# Designing a minibinder against ATP synthase subunit delta

A phenylalanine sits on a helix of the target, its aromatic ring flanked by other hydrophobic side chains, with glutamates and lysines nearby. What should a binder offer such a surface? The target is ATP synthase subunit delta from Bacilli, and the binder is a 66-residue protein that meets it with two helices joined by a loop.

Target sequence: MSETVVANRYAEALFELGQEKHILDKFVEEFTVVREVFQTEEQFVKFLTYPGINNDKKKELIEAAFKGCQKDVINTVKLLVERHHTVNVPIIIDHFIQLVNDSKGIAEATVYSVRELSSDELLKVKQSFTKRLKKEKIHITNIVDPSIMGGIKIRVGNTIYDGSISNKLKRFERNIVTANI

Starting binder: MSEEEEREREELMEEFIDELIEELRSDSGNNAEAARRRAKRIARALRRLEAVLEFFRAFFRGEEEQ

The predicted pose of the binder on its target:
């Protein structure tokens, strides 16, 4: 509870700051890199959590690594490390990005298909459902599920769409089946 | 490990970091890709430092146990 609550509070503060300064898009770009570094560079994180190195040295390393990013991004990383939230940086950024997506009306959708969909096929699905759902954008993940009995299914939140409930989806399903020929 | 040995190790680590930061000044990129690159260089340098410190510790411990 406390770690999730703390992560939400930091993410909300970042969201409010980014809105106020009109730099949410830049924040998303730069915090995505920060998240990647903290997820994949084990020795970088290990050093930042080591208690034998003073915080000023850790802050110097953070500054050197992220030179050129927004000042608020660098200062956020420094603050999180100083407050001993180093290992929580990825989840804080995940929550922040979710807040940004929510504010932009971005829907997350999972497309289940009997075979992997091409980039063009995914684009068609994205375009069809963006307009139907009255969202600005839809982020799509394709999962291959051989047990699906022909065609595709699309999950958005708790709602499932298939070819029986949409003429555009049914037409798309037919195109997928016939294109294999 | 004695308190003196731990302090010396930490001082060596800080000196290494100072040298690493100085070397990174020549990498002047100001975008997200440059930040990713510098973080990877830092991580590799720290891995090498850790390996060197562990090598000397293990080497001397092995001799004492003979």
């Amino acid at each position: 509870m406390s770690e999730t609550v703390v992560a939400n509070r930091y993410a909300e503060a970042l969201f409010e700051l980014g809105q106020e300064k009109h730099i949410l898009d830049k924040f998303v770009e730069e915090f995505t890199v920060v998240r990647e570094v903290f997820q994949t560079e084990e020795q970088f994180v290990k050093f930042l959590t080591y208690p034998g190195i003073n915080n000023d040295k850790k802050k110097e390393l953070i500054e050197a690594a992220f030179k050129g990013c927004q000042k608020d991004v660098i200062n956020t990383v420094k603050l999180l490390v100083e407050r001993h939230h180093t290992v929580n940086v990825p989840i804080i950024i995940d929550h922040f990005i979710q807040l940004v997506n929510d504010s932009k009306g971005i829907a997350e959708a999972t497309v289940y298909s009997v075979r992997e969909l091409s980039s063009d096929e995914l684009l068609k699905v994205k375009q069809s459902f963006t307009k139907r759902l009255k969202k600005e954008k839809i982020h799509i993940t394709n999962i291959v599920d051989p047990s699906i009995m022909g065609g595709i299914k699309i999950r958005v939140g708790n709602t499932i769409y298939d070819g029986s409930i949409s003429n555009k989806l049914k037409r798309f399903e037919r195109n997928i089946v016939t294109a294999n020929i | 490990m004695s308190e003196e040995e731990e302090r010396e190790r930490e001082e060596l680590m800080e000196e290494f970091i100072d040298e690493l930061i100085e070397e990174l000044r020549s990498d002047s990129g100001n975008n997200a890709e440059a930040a990713r690159r510098r973080a990877k260089r830092i991580a590799r340098a720290l891995r090498r430092l850790e390996a060197v410190l562990e090598f000397f510790r293990a080497f001397f411990r092995g001799e004492e146990e003979q």

Every structure and outcome here is computed, so each effect on binding is a plausible estimate that no experiment has checked. Each design is made from, and compared with, the best so far, called the baseline. Swaps always refer to the binder.

## Design 1: A43S and L46F

Problem: What happens when helix 2 receives a hydroxyl through A43S and an aromatic ring through L46F?

Solution: The design is predicted to bind much more tightly and becomes the baseline. Binder Ala43 merely rested against target Glu41, whereas serine hydrogen-bonds to it and to the backbone of target Phe44. Binder Leu46 touched target Gln43 and Phe47, and phenylalanine extends that reach to Lys46 and Tyr50. Polar anchoring and broader packing may both help, but their shares cannot be separated.

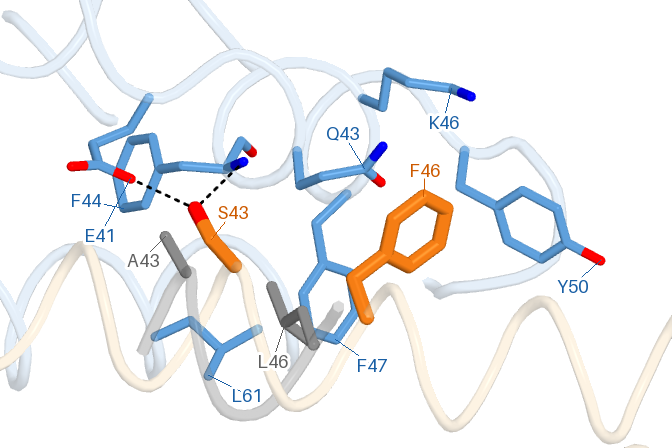
L46F and A43S near target Glu41, Phe44, Phe47 and Tyr50, with old side chains gray, new ones orange and target residues blue. Only one of the repeated predictions is pictured each time, with dashes for its possible hydrogen bonds; some don't hold up in repeat predictions, and the text doesn't count them.

## Design 2: D18W, L20I and L49R

Problem: How does the binder fare with D18W and L20I in helix 1, plus L49R in helix 2?

Solution: It is predicted to bind far more weakly, so the baseline stands. Binder Asp18 had a salt bridge with target Lys57, Leu20 lay against target Phe47 and Leu61, and Leu49 only grazed that phenylalanine. Tryptophan cannot keep the charge pair, and isoleucine branches differently, but the model finds no reliable placement that would reveal the cause.

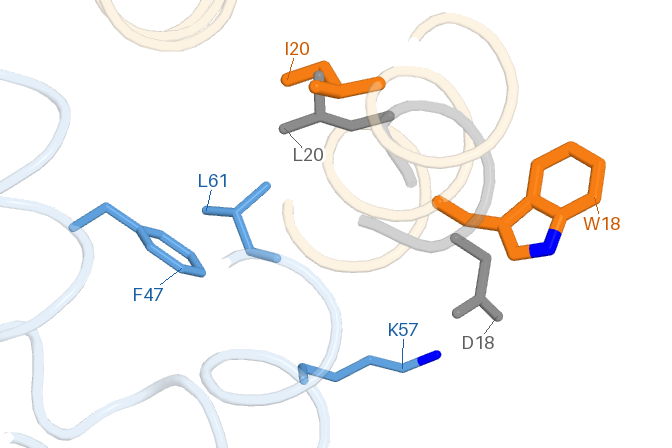
L20I and D18W with target Phe47, Lys57 and Leu61.

## Design 3: A34G

Problem: What does removing one methyl group from helix 2, through A34G, do?

Solution: Tighter binding is predicted, and the swap is kept. Neither alanine nor glycine makes lasting contact with the target, so the gain has no direct explanation. Elsewhere, the backbone of binder Leu24 gains a hydrogen bond to target Lys67, and binder Ala35 meets target Phe66. The helices may settle a little differently.

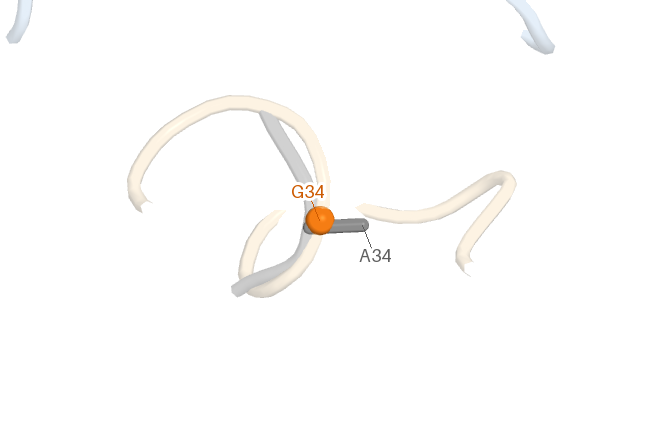
A34G, with no target residue close enough to be drawn.

## Design 4: R36M and F46H

Problem: Helix 2 exchanges a charge for a flexible nonpolar chain with R36M, and one ring for another with F46H. What follows?

Solution: This design is predicted to bind more weakly and is set aside. Methionine adds packing against target Val37 and Glu41 but gives up binder Arg36's salt bridge with target Glu36. Histidine hydrogen-bonds to target Gln43 but loses the phenylalanine's contact with target Tyr50. Either loss could outweigh the additions.

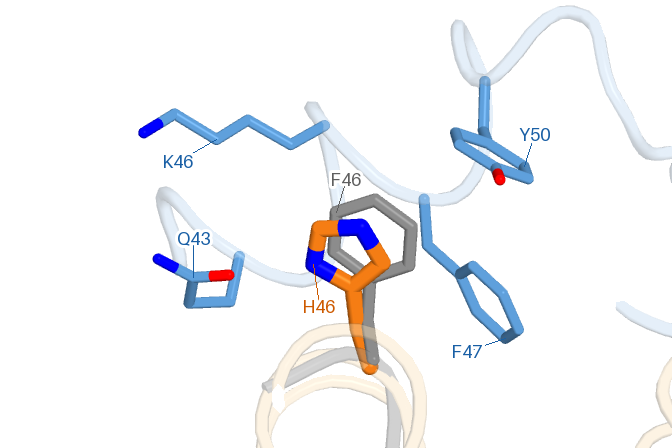
F46H beside target Gln43, Lys46, Phe47 and Tyr50.

## Design 5: I21L, R36M and A39I

Problem: What comes of combining I21L in helix 1 with R36M and A39I in helix 2?

Solution: Predicted binding weakens, and the baseline stays. Binder Leu21 meets target Glu60 and Leu61 just as isoleucine did, while Met36 again forfeits the salt bridge. Binder Ala39 fitted against target Val37 and Phe44, and isoleucine also reaches Glu41, Ala65 and Phe66. Those extra contacts may reflect crowding, though the lost charge pair is an equally plausible cause.

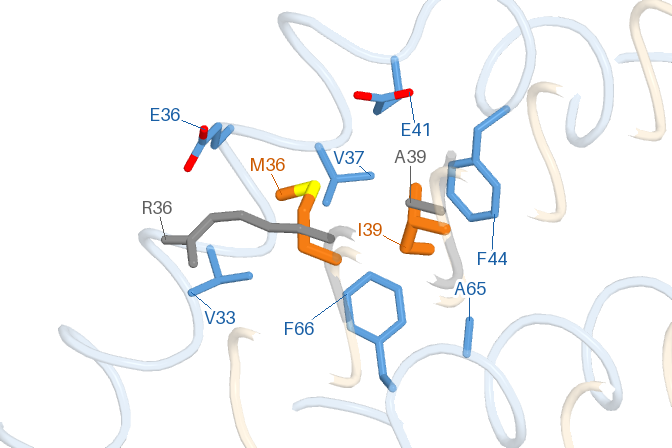
A39I and R36M among target Glu36, Val37, Glu41, Phe44 and Phe66.

## Design 6: R38E and S43D

Problem: How does helix 2 respond to the negative charges brought by R38E and S43D?

Solution: The result is predicted to bind much more weakly, with no trustworthy arrangement of the complex, and is dropped. Binder Arg38 donated hydrogen bonds to the backbone of target Ala64 and Ala65, which glutamate cannot do, even if its charge suits nearby target Lys67. Aspartate would also put a negative charge where binder Ser43 bonded to target Glu41. Both are reasonable suspects.

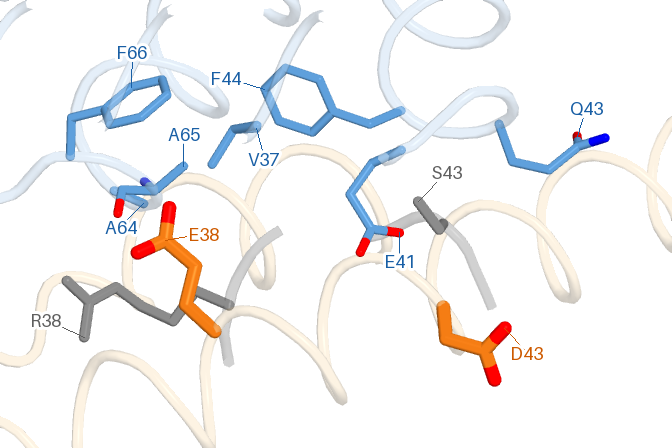
R38E and S43D, laid onto the earlier design's pose, near target Glu41, Phe44, Ala64 and Ala65.

## Design 7: K40R

Problem: Does it matter which positive side chain helix 2 carries, as tested by K40R?

Solution: The design is predicted to bind about as tightly, so lysine stays. Either side chain lies against target Glu41, and arginine's broader charged tip finds no new partner.

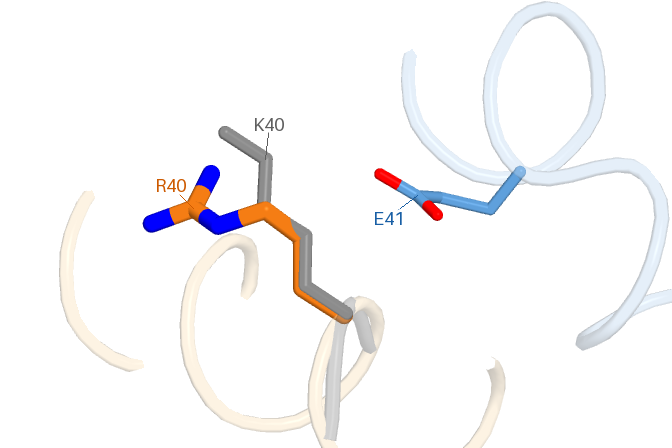
K40R next to target Glu41.

## Design 8: I21V and A35I

Problem: I21V trims a side chain in helix 1 while A35I enlarges one in helix 2. What is the net effect?

Solution: The pair is predicted to bind more tightly and is carried forward. Binder Val21 retains the contacts with target Glu60 and Leu61. Binder Ile35 keeps alanine's contact with target Phe66 and adds Val33, plausibly covering more hydrophobic surface, although neither swap is tested alone. The gain comes despite binder Arg25 losing a salt bridge with target Glu60.

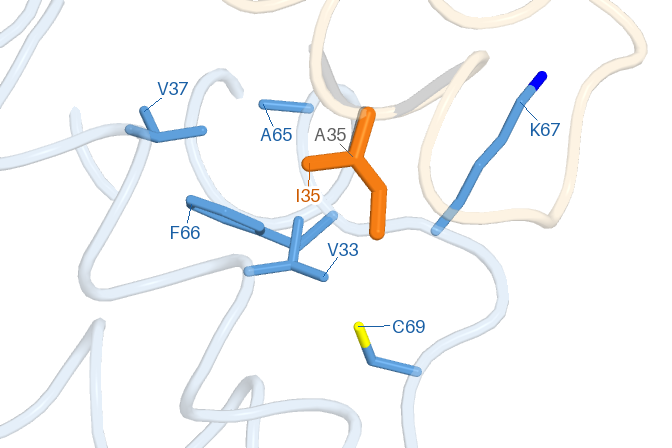
A35I near target Val33, Val37 and Phe66.

## Design 9: E3P, E14Q and R25L

Problem: What if helix 1 sheds three charges through E3P, E14Q and R25L?

Solution: Predicted binding is essentially unchanged, and so is the baseline. Binder position 3 stays clear of the target, and Gln14 leans on target Lys57 as glutamate did. Binder Leu25 adds contact with target Ala64 and keeps the hydrogen bond to target Lys67, which comes from the binder's backbone. Neighbouring Leu24 loses its own such bond, so small effects may cancel.

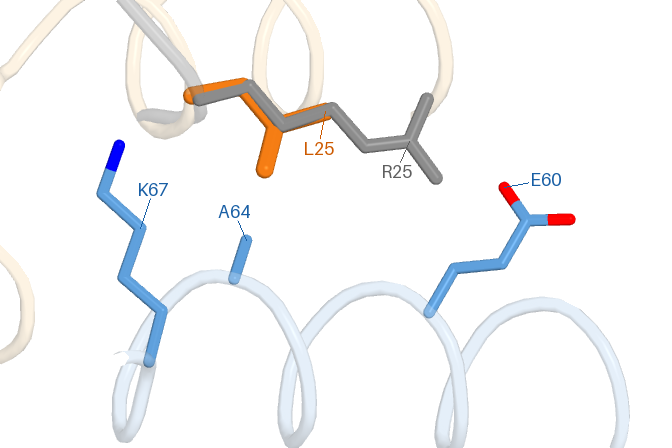
R25L with target Glu60, Ala64 and Lys67.

## Design 10: E10Y, I17T and D27M

Problem: Where do E10Y and I17T in helix 1, together with D27M in the loop, lead?

Solution: They give a new baseline, predicted to bind more tightly. Binder Glu10 had no stable partner, but tyrosine lies across target Tyr50, Gly52 and Ile53, a loop surface suited to a ring. Binder Thr17 keeps isoleucine's contacts with target Phe47 and Leu61 but releases Ile53 and Lys57. Met27 preserves a backbone bond to target Lys67, and binder Glu14 gains a bond to the backbone of target Asn54. Better coverage of the target loop is a likely explanation, though no swap is isolated.

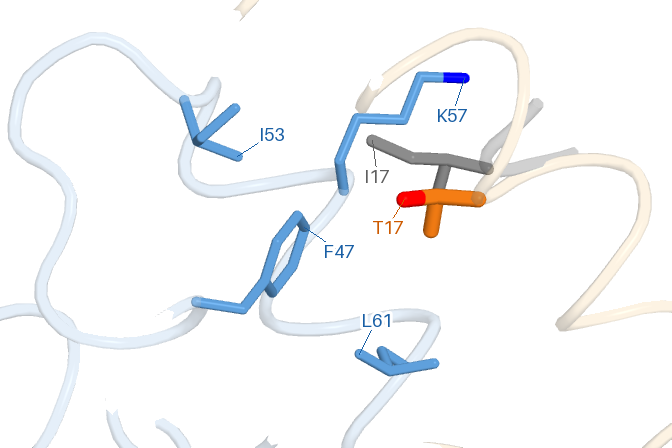
I17T among target Phe47, Ile53, Lys57 and Leu61.

## Design 11: S43N

Problem: What changes when S43N replaces a hydroxyl in helix 2 with an amide?

Solution: No clear change in binding is predicted, and serine remains. Asparagine keeps the bonds to target Glu41 and the Phe44 backbone, and adds others to the backbone of target Glu42 and Gln43. Binder Arg38, meanwhile, stops packing against target Ala65. Either small neutral donor seems adequate here.

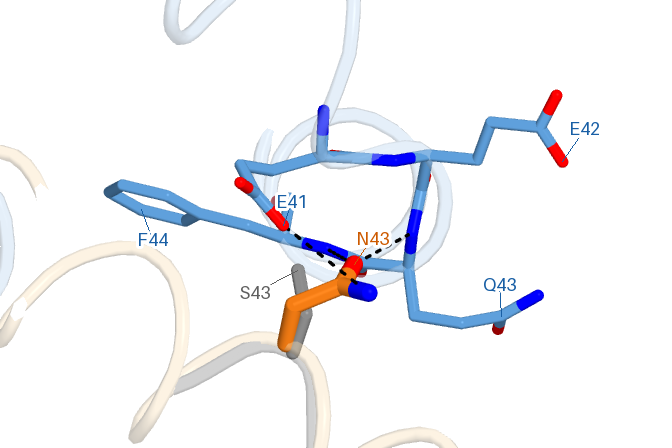
S43N alongside target Glu41, Glu42, Gln43 and Phe44.

## Design 12: E14P, D18E and E50R

Problem: How do E14P and D18E in helix 1 combine with the charge reversal E50R in helix 2?

Solution: Weaker binding is predicted, leaving the baseline in place. Proline, which tends to disturb helices, loses binder Glu14's hold on target Ile53, Asn54 and Lys57. Binder Glu18 preserves the salt bridge with that lysine. Binder Glu50 paired with target Lys46 and hydrogen-bonded to target Tyr50, whereas arginine bonds to target Gln43 and brings like charges together. The proline and the reversal may each contribute.

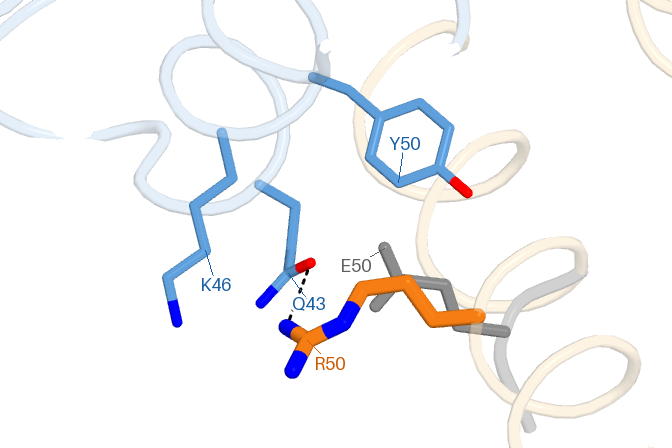
E50R near target Gln43, Lys46 and Tyr50.

## Design 13: L24Y, R36H and R38G

Problem: What is the effect of L24Y late in helix 1, with R36H and R38G in helix 2?

Solution: This design is predicted to bind far more weakly and is discarded. The model cannot place it with confidence, so only the old contacts offer clues. Binder Leu24 sat against target Ala64, where tyrosine may be too bulky, and Arg36 paired with target Glu36. Glycine erases binder Arg38's side-chain bonds to the backbone of target Ala64, Ala65 and Lys67. Design 6 also replaced this arginine and fared similarly, which suggests its importance without proving it.

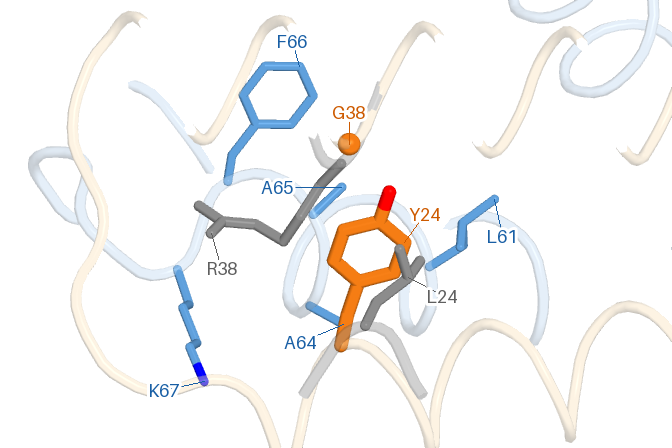
L24Y and R38G near target Ala64, Ala65 and Lys67.

## Design 14: D18N, R25E and A39S

Problem: What results from D18N and R25E in helix 1, alongside A39S in helix 2?

Solution: The design is predicted to bind more weakly and is not kept. Binder Asn18 reduces the salt bridge with target Lys57 to a hydrogen bond, while Glu25 retains the backbone bond to target Lys67. Ser39 keeps alanine's neighbours, target Val37 and Phe44, but puts a hydroxyl against their nonpolar surfaces. Binder Tyr10 also slips from target Tyr50 and Ile53, so the cost may be shared.

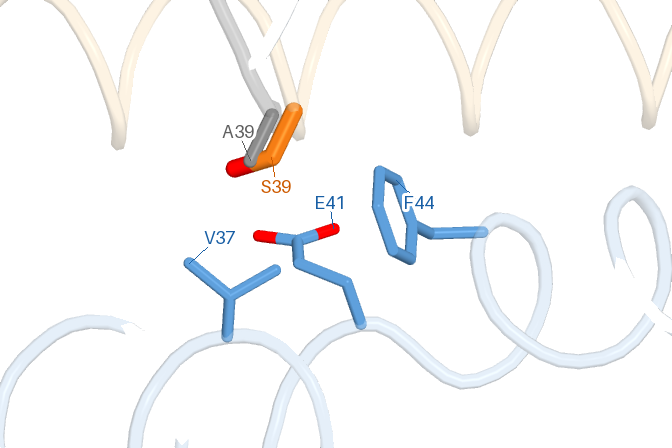
A39S beside target Val37, Glu41 and Phe44.

## Design 15: E14Q

Problem: What does E14Q do to helix 1 on its own?

Solution: The design is predicted to bind about as well as the baseline, which stays. Glutamine gives up packing against target Ile53 and Lys57, keeps the bond to the Asn54 backbone, and adds bonds to that residue's side chain and the Gly52 backbone. The binder's negative charge here appears dispensable.

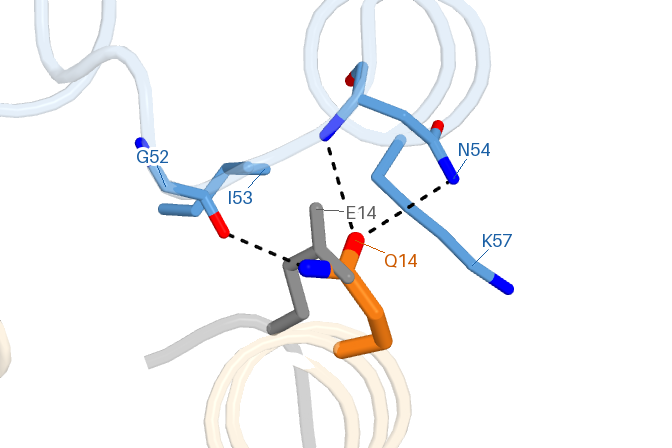
E14Q with target Gly52, Ile53, Asn54 and Lys57.

## Design 16: K40R

Problem: How does K40R in helix 2 perform on the present baseline?

Solution: Again, predicted binding holds level and lysine is retained. Arginine takes over the packing against target Glu41, and binder Ala39 now touches that glutamate too, without evident benefit.

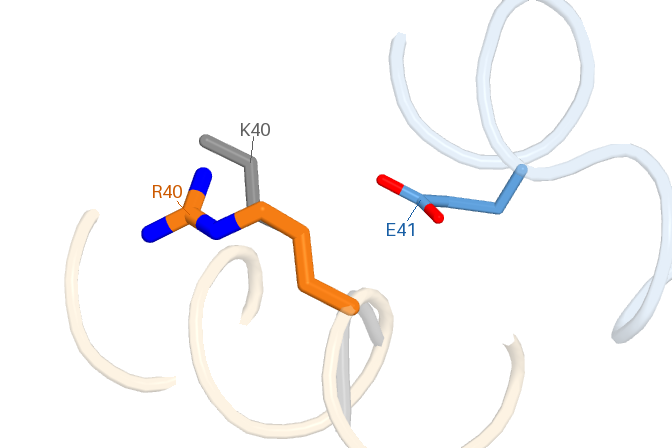
K40R against target Glu41.

## Design 17: R25K

Problem: What does the reverse exchange, R25K, do at the end of helix 1?

Solution: It is predicted to bind neither more tightly nor more weakly, so arginine remains. Both residues reach target Lys67 through the binder's backbone, which probably explains the indifference.

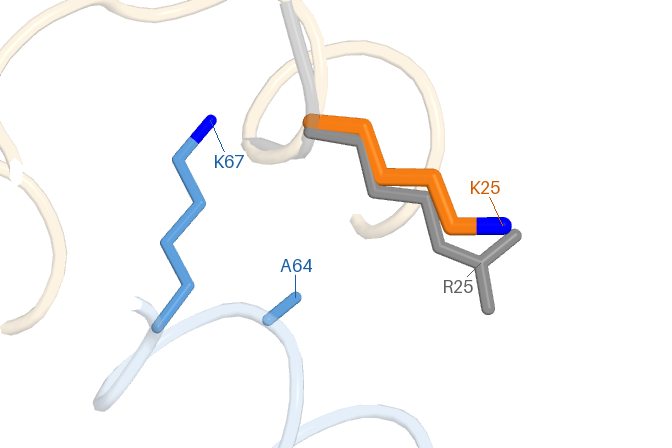
R25K near target Ala64 and Lys67.

## The best design

Design 10 is the best overall, carrying E10Y, I17T, I21V, D27M, A34G, A35I, A43S and L46F. It is predicted to bind much more tightly than the starting binder, with a confidently modelled interface.

Final binder: MSEEEERERYELMEEFTDELVEELRSMSGNNAEGIRRRAKRISRAFRRLEAVLEFFRAFFRGEEEQ

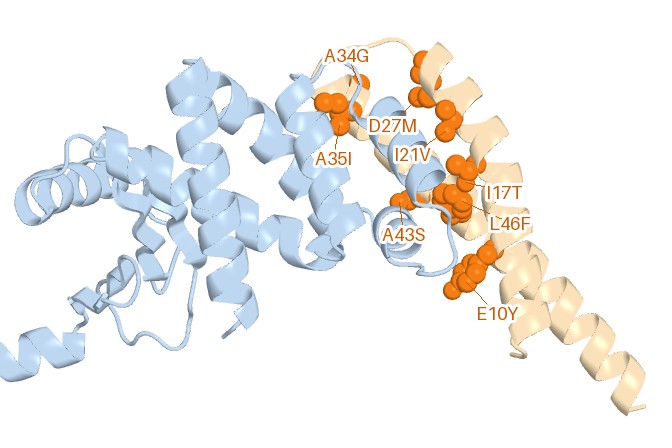
The whole final complex, target pale blue and binder pale orange, with side chains that differ from the start as orange spheres.

## What this target wants

The predictions favor a binder that covers the hydrophobic surface around target Phe44, Phe47 and Leu61, here using Thr17, Leu20, Val21, Ile42 and an aromatic Phe46. They also favor Tyr10 over the target's Tyr50–Ile53 loop, Ile35 against target Val33 and Phe66, and small residues at binder positions 34 and 39.

Around that core, the favored designs keep binder Arg38 bonded to the target backbone, with serine or asparagine at 43 facing target Glu41. Binder Asp18, Arg36 and Glu50 complement target Lys57, Glu36 and Lys46, respectively. Glutamine at binder position 14, lysine at 25 and arginine at 40 are each tolerated.

The predictions argue against breaking those charge pairs, replacing binder Arg38, or placing an acid at 43, proline at 14, histidine at 46, or a bulky or polar side chain at 39. Each warning comes from swaps made in combination, so it is less certain than a single-swap result.